# Fitting a nanobody to the helical face of YmgB/AriR

This site on the biofilm development protein YmgB/AriR posed a problem of mixed chemistry. Its helices presented leucine, methionine and valine side chains, which favor burial, right beside acidic and basic ones, which need water or a polar partner. A binder had to cover the first kind without stranding the second.

Every structure and binding outcome here was computed, and none was measured.

Target sequence: MSQINSVELGGSRFNSTVYISESDVIQDIKIELASSGRLVNNKAIMIKLLERLETEKDVVQSDIFRNALEHVVYRTPDDLI

Starting nanobody: QVQLQESGGGSVQAGGSLRLSCVASGSNISLILADWYRQAPGKQRELVAGISLGGSTQYGDFVKGRFTISRDNAKNTVYLQMDSLKPEDTAVYYCAALIMDEDGNYYYYWGHGTQVTVSS

In silico complex, binder last:
């Protein structure tokens, strides 16, 4: 089993539509969940990332979402899901 | 324990083809998302292709229709068909997957990699 960190891919562009790092997309999803009164946990974040991945056409953004997904799964005990 | 094992790598002449396989071993598991990455020496890892449980696919721009990702859920296997190979495709290819186990817990696993070498 290996771990590979993502790299920063570029500058800021549109708010929640274009991300430069996995931590930015995770933070945006946490804010979205909290603002809607939803529980902020790794399963909810994972589900949001999978939803975004289903329709994302930009490979750079898709890779950022995949890296975010790996971080969310790796860093949290799995009994919260 | 879930393990991902890649196979099918090797050496091929430019213009040739290879088919990579990634088998996820484990009882009662689901591959939620399965991906191929590659990394050449001194370069950053880059996404080659990904496939979701529902069959939705994504490809790196450099693929340009030359590679096809597919999956066989009955065998917990993901494939990468690589056609029209170029020397710049030379890299170690890694399988990575988001897997749900029988208890409903989610894990992200990486394989150990398989070498692909394309000669001019």
């Amino acid at each position: 089993m290996s771990q590979i960190n993502s790299v920063e891919l570029g500058g800021s562009r549109f708010n929640s539509t274009v991300y430069i790092s996995e931590s930015d997309v995770i933070q945006d999803i946490k804010i979205e969940l909290a603002s809607s009164g939803r529980l902020v946990n790794n399963k909810a974040i994972m589900i949001k990332l999978l939803e975004r991945l289903e329709t994302e056409k930009d490979v750079v953004q898709s890779d950022i979402f995949r890296n975010a997904l790996e971080h969310v799964v790796y860093r949290t005990p799995d009994d919260l899901i | 324990q879930v393990q991902l094992q890649e196979s099918g790598g090797g050496s091929v002449q430019a213009g040739g083809s290879l088919r990579l396989s990634c088998v996820a071993s484990g009882s009662n598991i689901s591959l939620i998302l399965a991906d191929w990455y590659r990394q050449a020496p001194g370069k950053q890892r880059e996404l080659v292709a990904g496939i979701s449980l529902g069959g939705s696919t994504q490809y790196g721009d450099f693929v340009k229709g030359r590679f096809t990702i597919s999956r066989d859920n009955a065998k917990n296997t993901v494939y990468l068909q690589m056609d029209s190979l170029k020397p710049e495709d030379t890299a170690v290819y890694y399988c990575a997957a988001l897997i749900m186990d029988e208890d409903g817990n989610y894990y992200y696993y990486w394989g150990h990699g398989t070498q692909v070498t394309v000669s001019s």

Numbering runs sequentially along each chain, without an antibody scheme. Each mutant was built on and compared with the best design so far, called the working design, which at first was the starting nanobody.

## 1. Q58D

With Q58D, we'd expect binding to be much weaker than the working design's. In CDR2, Q58 had hydrogen-bonded to target S62 and R66 and to the backbone of target L53 and E56. The mutant had no reliable docking position. Aspartate is shorter and lacks a side-chain donor, so it probably could not maintain that network.

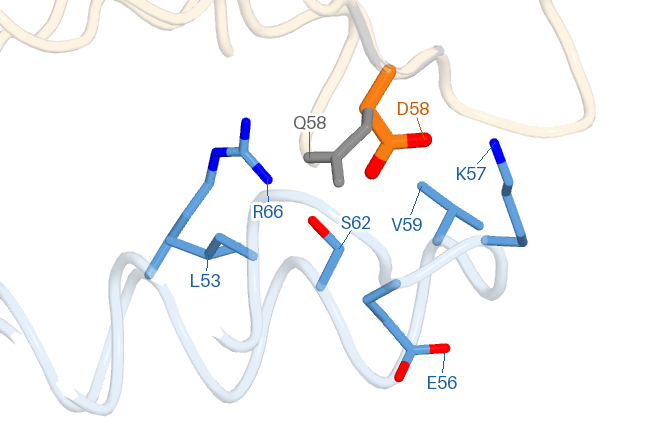
Q58D laid onto the earlier pose near target L53, E56, S62 and R66, with the old side chain gray, the new one orange and target residues blue. In every panel, a dashed line is a polar contact in that particular model; only those that persist from model to model count as bonds in the text.

## 2. Y59K/N105Y

The Y59K/N105Y mutant showed poorer predicted binding. Y59 in CDR2 had only grazed target V59, and N105 in CDR3 had only grazed target D78. The complex became uncertain, but such faint contacts did not explain why, and neither mutation could be blamed alone.

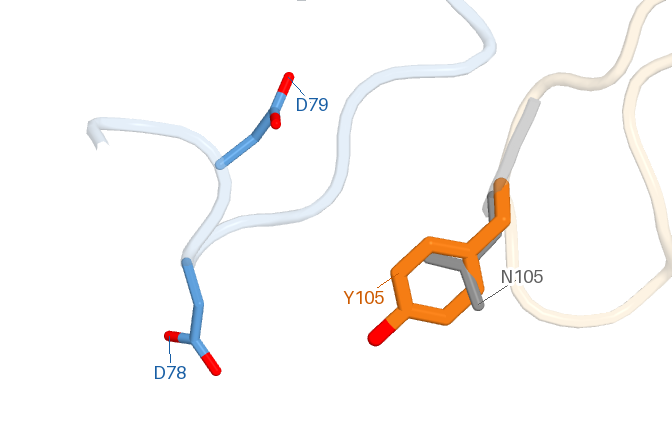
N105Y with target D78 and D79.

## 3. Y108P

The modelled interaction of Y108P lost a great deal of strength. Y108 in CDR3 had lain against target L69, E70, V73 and Y74, with a backbone hydrogen bond to Y74. No dependable pose remained. Proline removes both the broad ring and the backbone NH, and it restricts the loop, any of which could have mattered.

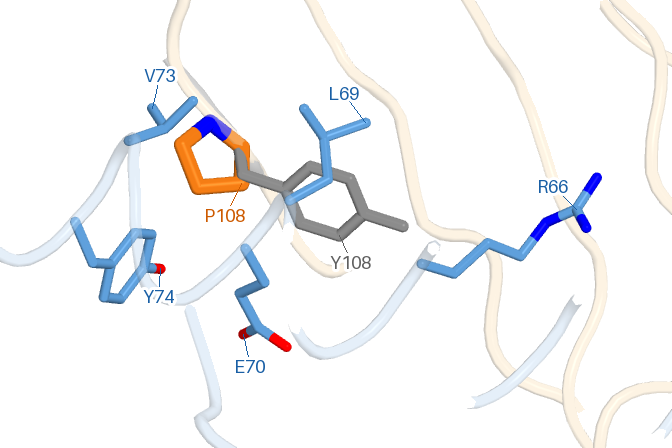
Y108P laid onto the earlier pose beside target L69, E70, V73 and Y74.

## 4. L33Y

With L33Y, the target was predicted to be held far more weakly. L33 in CDR1 had lightly touched target L53, R66 and L69, and the mutant could not be placed with confidence. A gap that accommodated leucine may have been too tight for tyrosine.

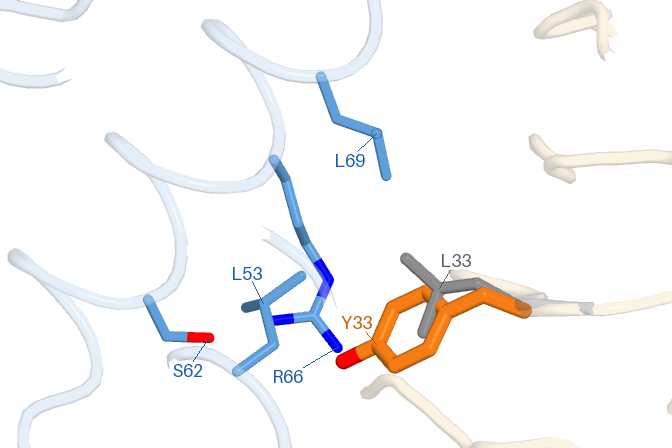
L33Y laid onto the earlier pose among target L53, S62, R66 and L69.

## 5. Y106L

The computed call for Y106L was that binding went down. Y106 in CDR3 had rested on target M46, whereas the leucine version had no clear binding geometry. Methionine often sits well against aromatic rings, so a smaller hydrophobe may have been a poor substitute.

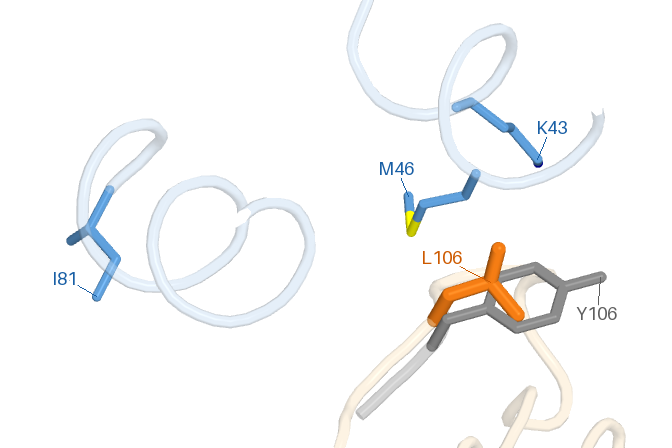
Y106L with target K43, M46 and I81.

## 6. G50R/Y107I

Against the working design, G50R/Y107I sharply lowered predicted affinity. Binder G50 in CDR2 had just reached target R66, while Y107 in CDR3 had brushed target V73 and D78. The docking became unreliable. A bulky cation beside R66 could have caused crowding and repulsion, though Y107I may also have contributed.

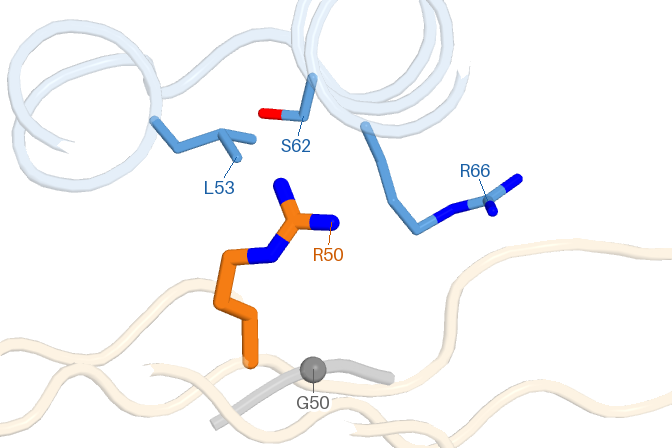
G50R with target L53, S62 and R66.

## 7. Q58H/L98F

For Q58H/L98F, binding was expected to be much weaker. The pair altered both the hydrogen-bonding Q58 and CDR3's L98, which had nestled against target M46, L50 and L69. No convincing complex emerged. Phenylalanine may have overfilled the leucine's space, but this mutant could not separate the two effects.

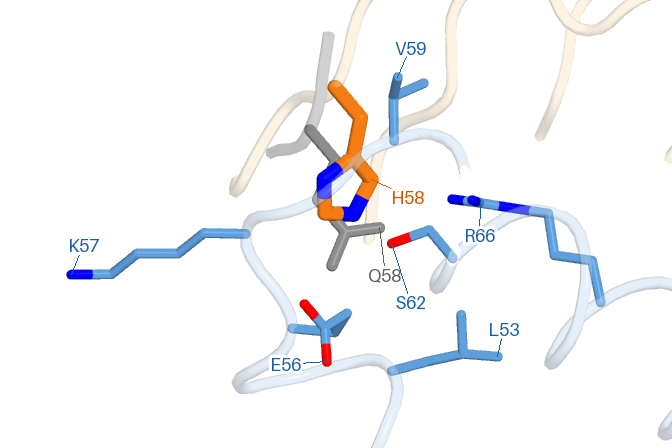
Q58H with target L53, E56, S62 and R66.

## 8. Y59F

Y59F showed essentially unchanged predicted binding and was not kept. Phenylalanine skimmed target V59 just as tyrosine had, and framework L47 gained contact with that valine. The binder's hydroxyl appeared dispensable.

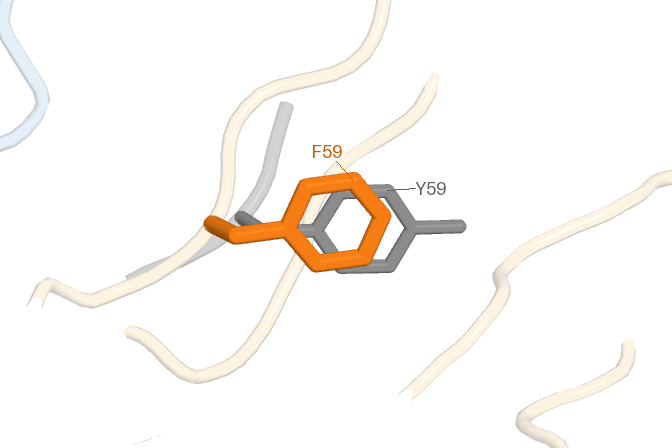
Y59F, with no target residue close enough to draw.

## 9. G54K

The modelled interaction of G54K gained strength, and this mutant became the working design. The CDR2 glycine had made no lasting contact, while lysine lay against target E54. Added contact surface and a positive charge near an acid plausibly helped, although no salt bridge was seen.

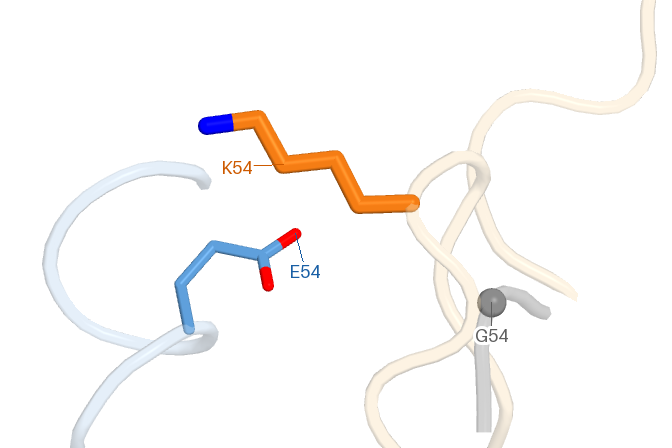
G54K with target E54.

## 10. N105R

With N105R, the target was expected to be held much more weakly. N105 had no persistent target contact in the working design, yet the mutant lacked a trustworthy pose. The contacts offered no explanation.

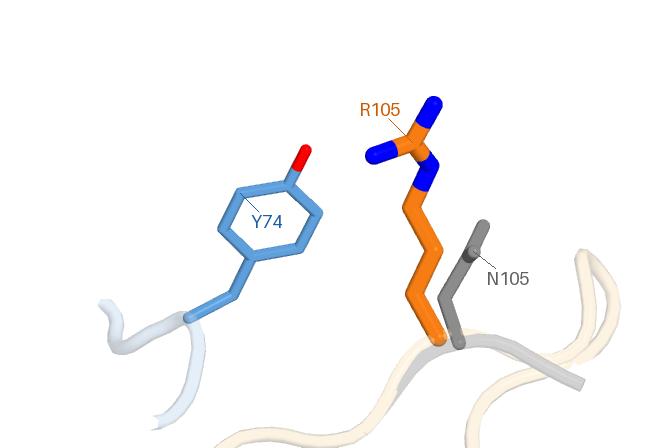
N105R laid onto the earlier pose near target Y74.

## 11. S56T

The computed call for S56T was that binding went up, so it joined G54K in the working design. Binder S56 in CDR2 had only brushed target E54, whereas threonine both hydrogen-bonded to it and pressed against it. The extra methyl group probably added surface and helped orient the hydroxyl.

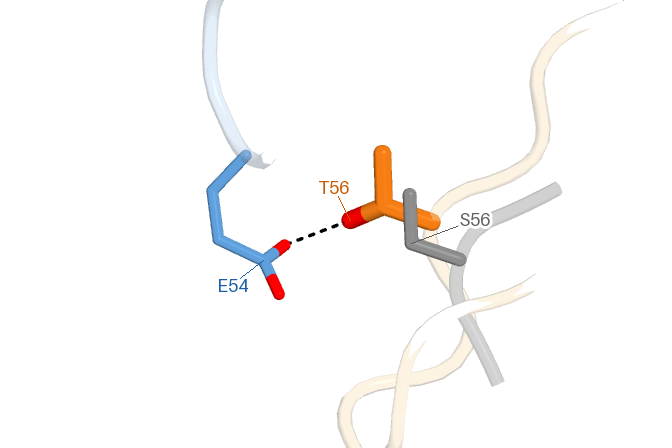
S56T with target E54.

## 12. Q58H

Q58H alone kept predicted affinity near baseline and was not adopted. Histidine retained the hydrogen bond to the target's E56 backbone but lost those to L53, S62 and R66. It leaned on L53 and S62 instead, and binder L33 also settled against target L53. Packing apparently made up for the lost bonds. That cast suspicion on L98F in mutant 7, although the background had since changed.

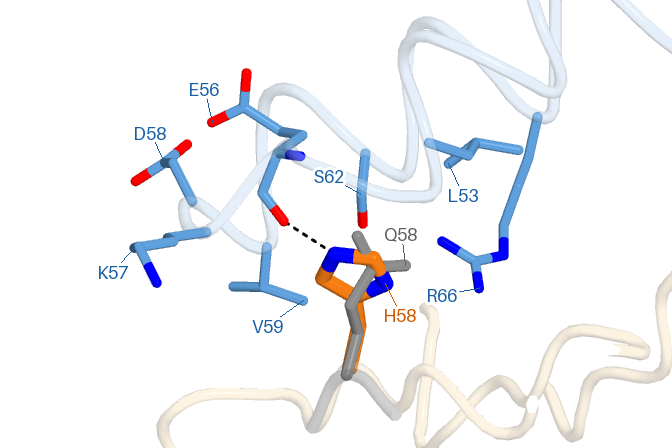
Q58H on the G54K/S56T background, with target L53, E56, S62 and R66.

## 13. L98R

For L98R, we'd expect binding far below the working design's. L98 had been sitting against target M46, L50 and V73, and with arginine no credible pose was found. Burying a long, charged side chain among those hydrophobes was probably costly.

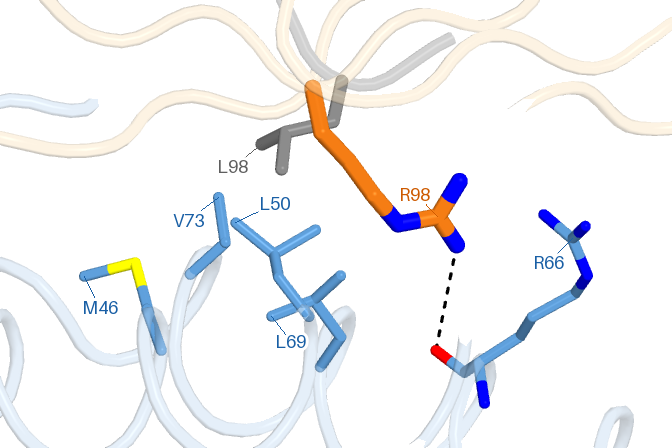
L98R among target M46, L50, L69 and V73.

## 14. L98A/Y107H

L98A/Y107H showed much poorer predicted binding. The mutations shortened the side chain covering target M46, L50 and V73 and changed a ring that had grazed V73. The binding mode became uncertain. Alanine may have left a cavity, consistent with a need for leucine's size and greasiness, but Y107H could have shared the blame.

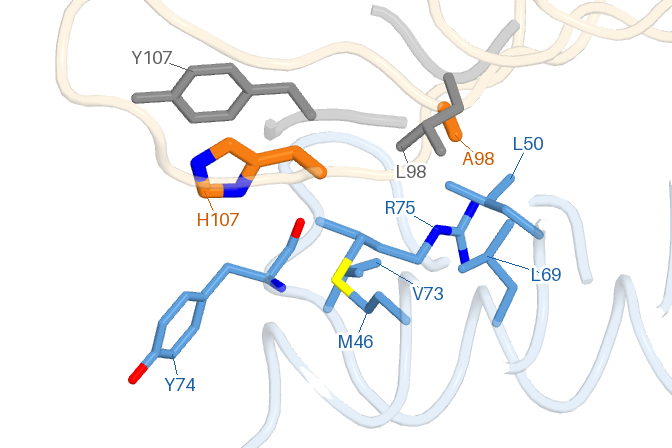
L98A/Y107H with target M46, L50, L69, V73 and Y74.

## 15. N105D

The modelled interaction of N105D kept about the same strength, and the working design stayed as it was. Asparagine had faintly touched target L80, and aspartate made no regular contact. That encounter with the target's tail seemed to be worth little.

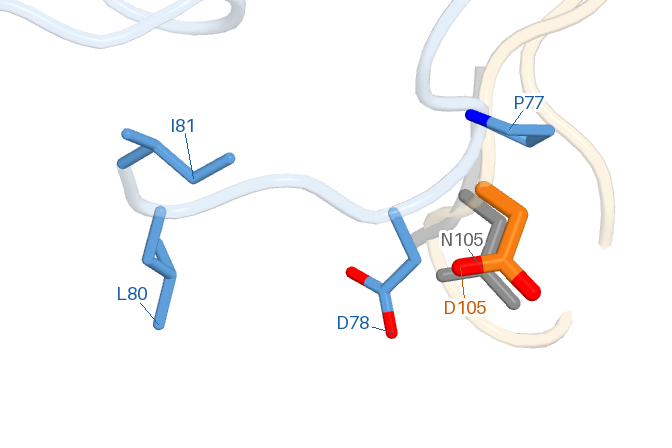
N105D with target P77, D78, L80 and I81.

## 16. I32F/Y59N

With I32F/Y59N, the target was predicted to be held far less tightly. I32 in CDR1 had fitted against target L50, which phenylalanine hardly reached. Binder N59 grazed target V59 as tyrosine had. Elsewhere, Q58 traded its hydrogen bond to target S62 for packing, and Y108 gained contact with target L69. The poorer fit at L50 was a plausible cause, though neither mutation was tested alone.

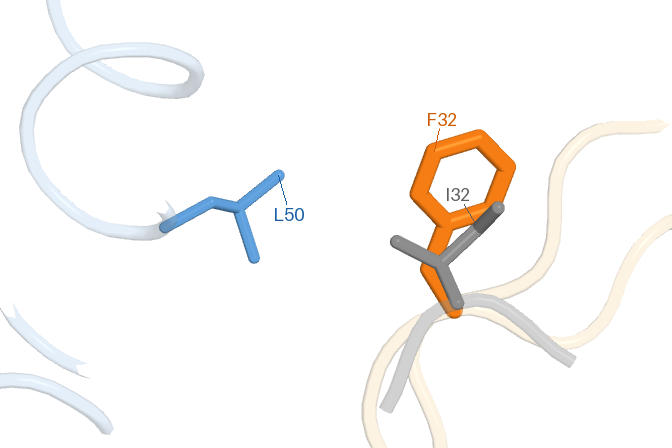
I32F with target L50.

## 17. S52T/N105R

The computed call for S52T/N105R was that binding went up, and both mutations entered the working design. In CDR2, threonine kept serine's hydrogen bond to target E54 and added packing against it. R105 made no stable contact, losing asparagine's light touch on target L80. Binder L33 closed onto target L53, while Q58 swapped its bond to target S62 for packing.

The contacts pointed toward S52T, but it was never tested alone. N105R had fared very badly in mutant 10, so its effect may have depended on the background.

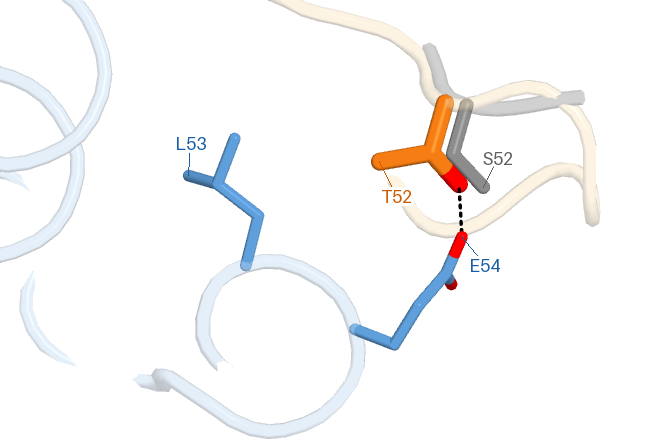
S52T with target L53 and E54.

## 18. Q58H/D101N

Q58H/D101N left predicted affinity around baseline and was not carried forward. Histidine preserved the hydrogen bonds to target R66 and the E56 backbone, along with packing on S62. At target L53, packing replaced the backbone bond, again an apparently even trade. CDR3 position 101 had no sustained target contact with either side chain.

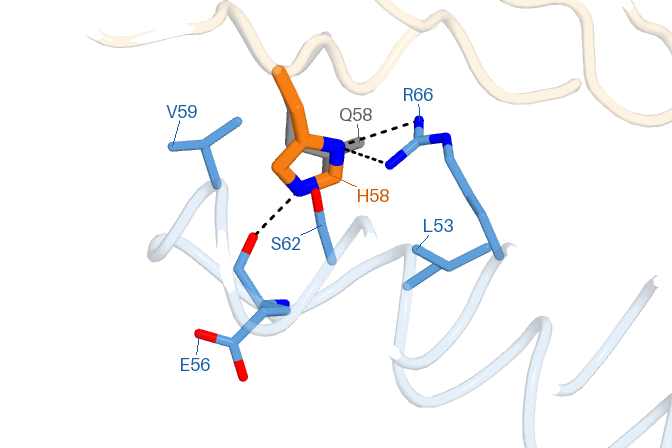
Q58H with target L53, E56, S62 and R66.

## 19. M100E

For M100E, we'd expect binding on par with the working design's, and it was not kept. Neither side chain at this CDR3 position engaged the target consistently, which probably let it tolerate a charge. Binder R105 gained contact with target I81, without evident benefit.

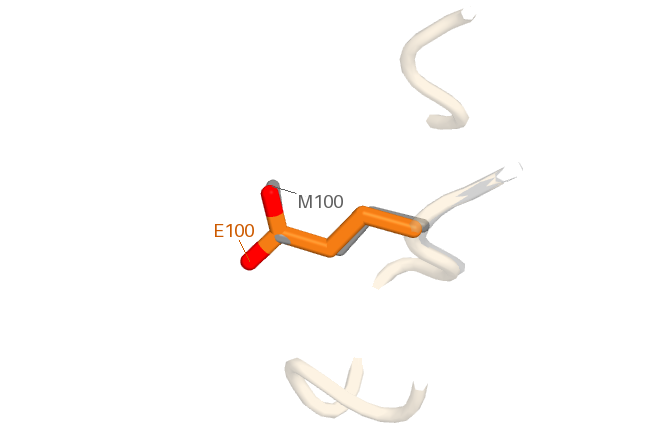
M100E, with no target residue near enough to show.

## The final design

The best design was mutant 17, carrying S52T/G54K/S56T/N105R. Its predicted binding was far better than the starting nanobody's, and its interface was modelled with confidence.

Final sequence: QVQLQESGGGSVQAGGSLRLSCVASGSNISLILADWYRQAPGKQRELVAGITLKGTTQYGDFVKGRFTISRDNAKNTVYLQMDSLKPEDTAVYYCAALIMDEDGRYYYYWGHGTQVTVSS

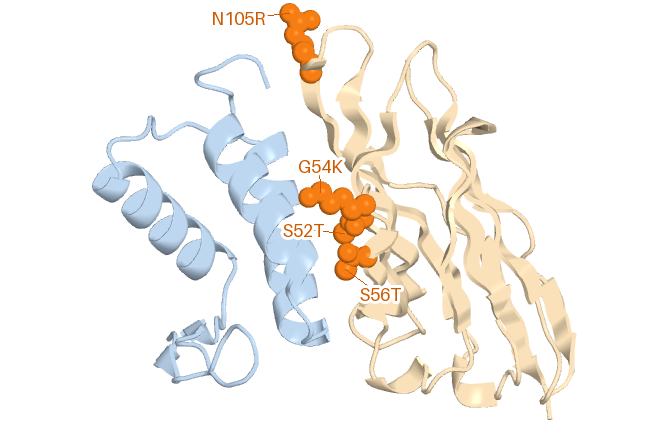
The final complex, with the target pale blue, the binder pale orange and side chains that differ from the start as orange spheres.

## What this target wants

The predictions favored a close fit over the target's hydrophobic patch. Binder I32 covered target L50, L33 met L53 and R66, and L98 lay against L50, L69 and V73, all suggesting medium-sized aliphatic side chains. Aromatic rings suited the flanks, with binder Y106 on target M46 and Y108 across target L69, E70 and V73.

The clearest predicted gains came around target E54. There the models favored threonines at binder positions 52 and 56, each supplying a hydrogen bond and packing, with lysine at binder position 54 alongside.

Binder position 58 accepted glutamine or histidine, both able to donate a hydrogen bond to the target's backbone. Binder D35 formed a salt bridge with target R66, framework L47 rested on target D63 and R66, and framework Y37 and W110 hydrogen-bonded to target D63 and E70, respectively. These four binder residues were never mutated, so their importance was inferred from contacts alone.

The predictions argued against aspartate at binder position 58, tyrosine at 33, arginine at 98, leucine at 106 and proline at 108. With less certainty, since the mutations came in pairs, they also discouraged extra bulk at binder positions 32 and 50 and resizing L98.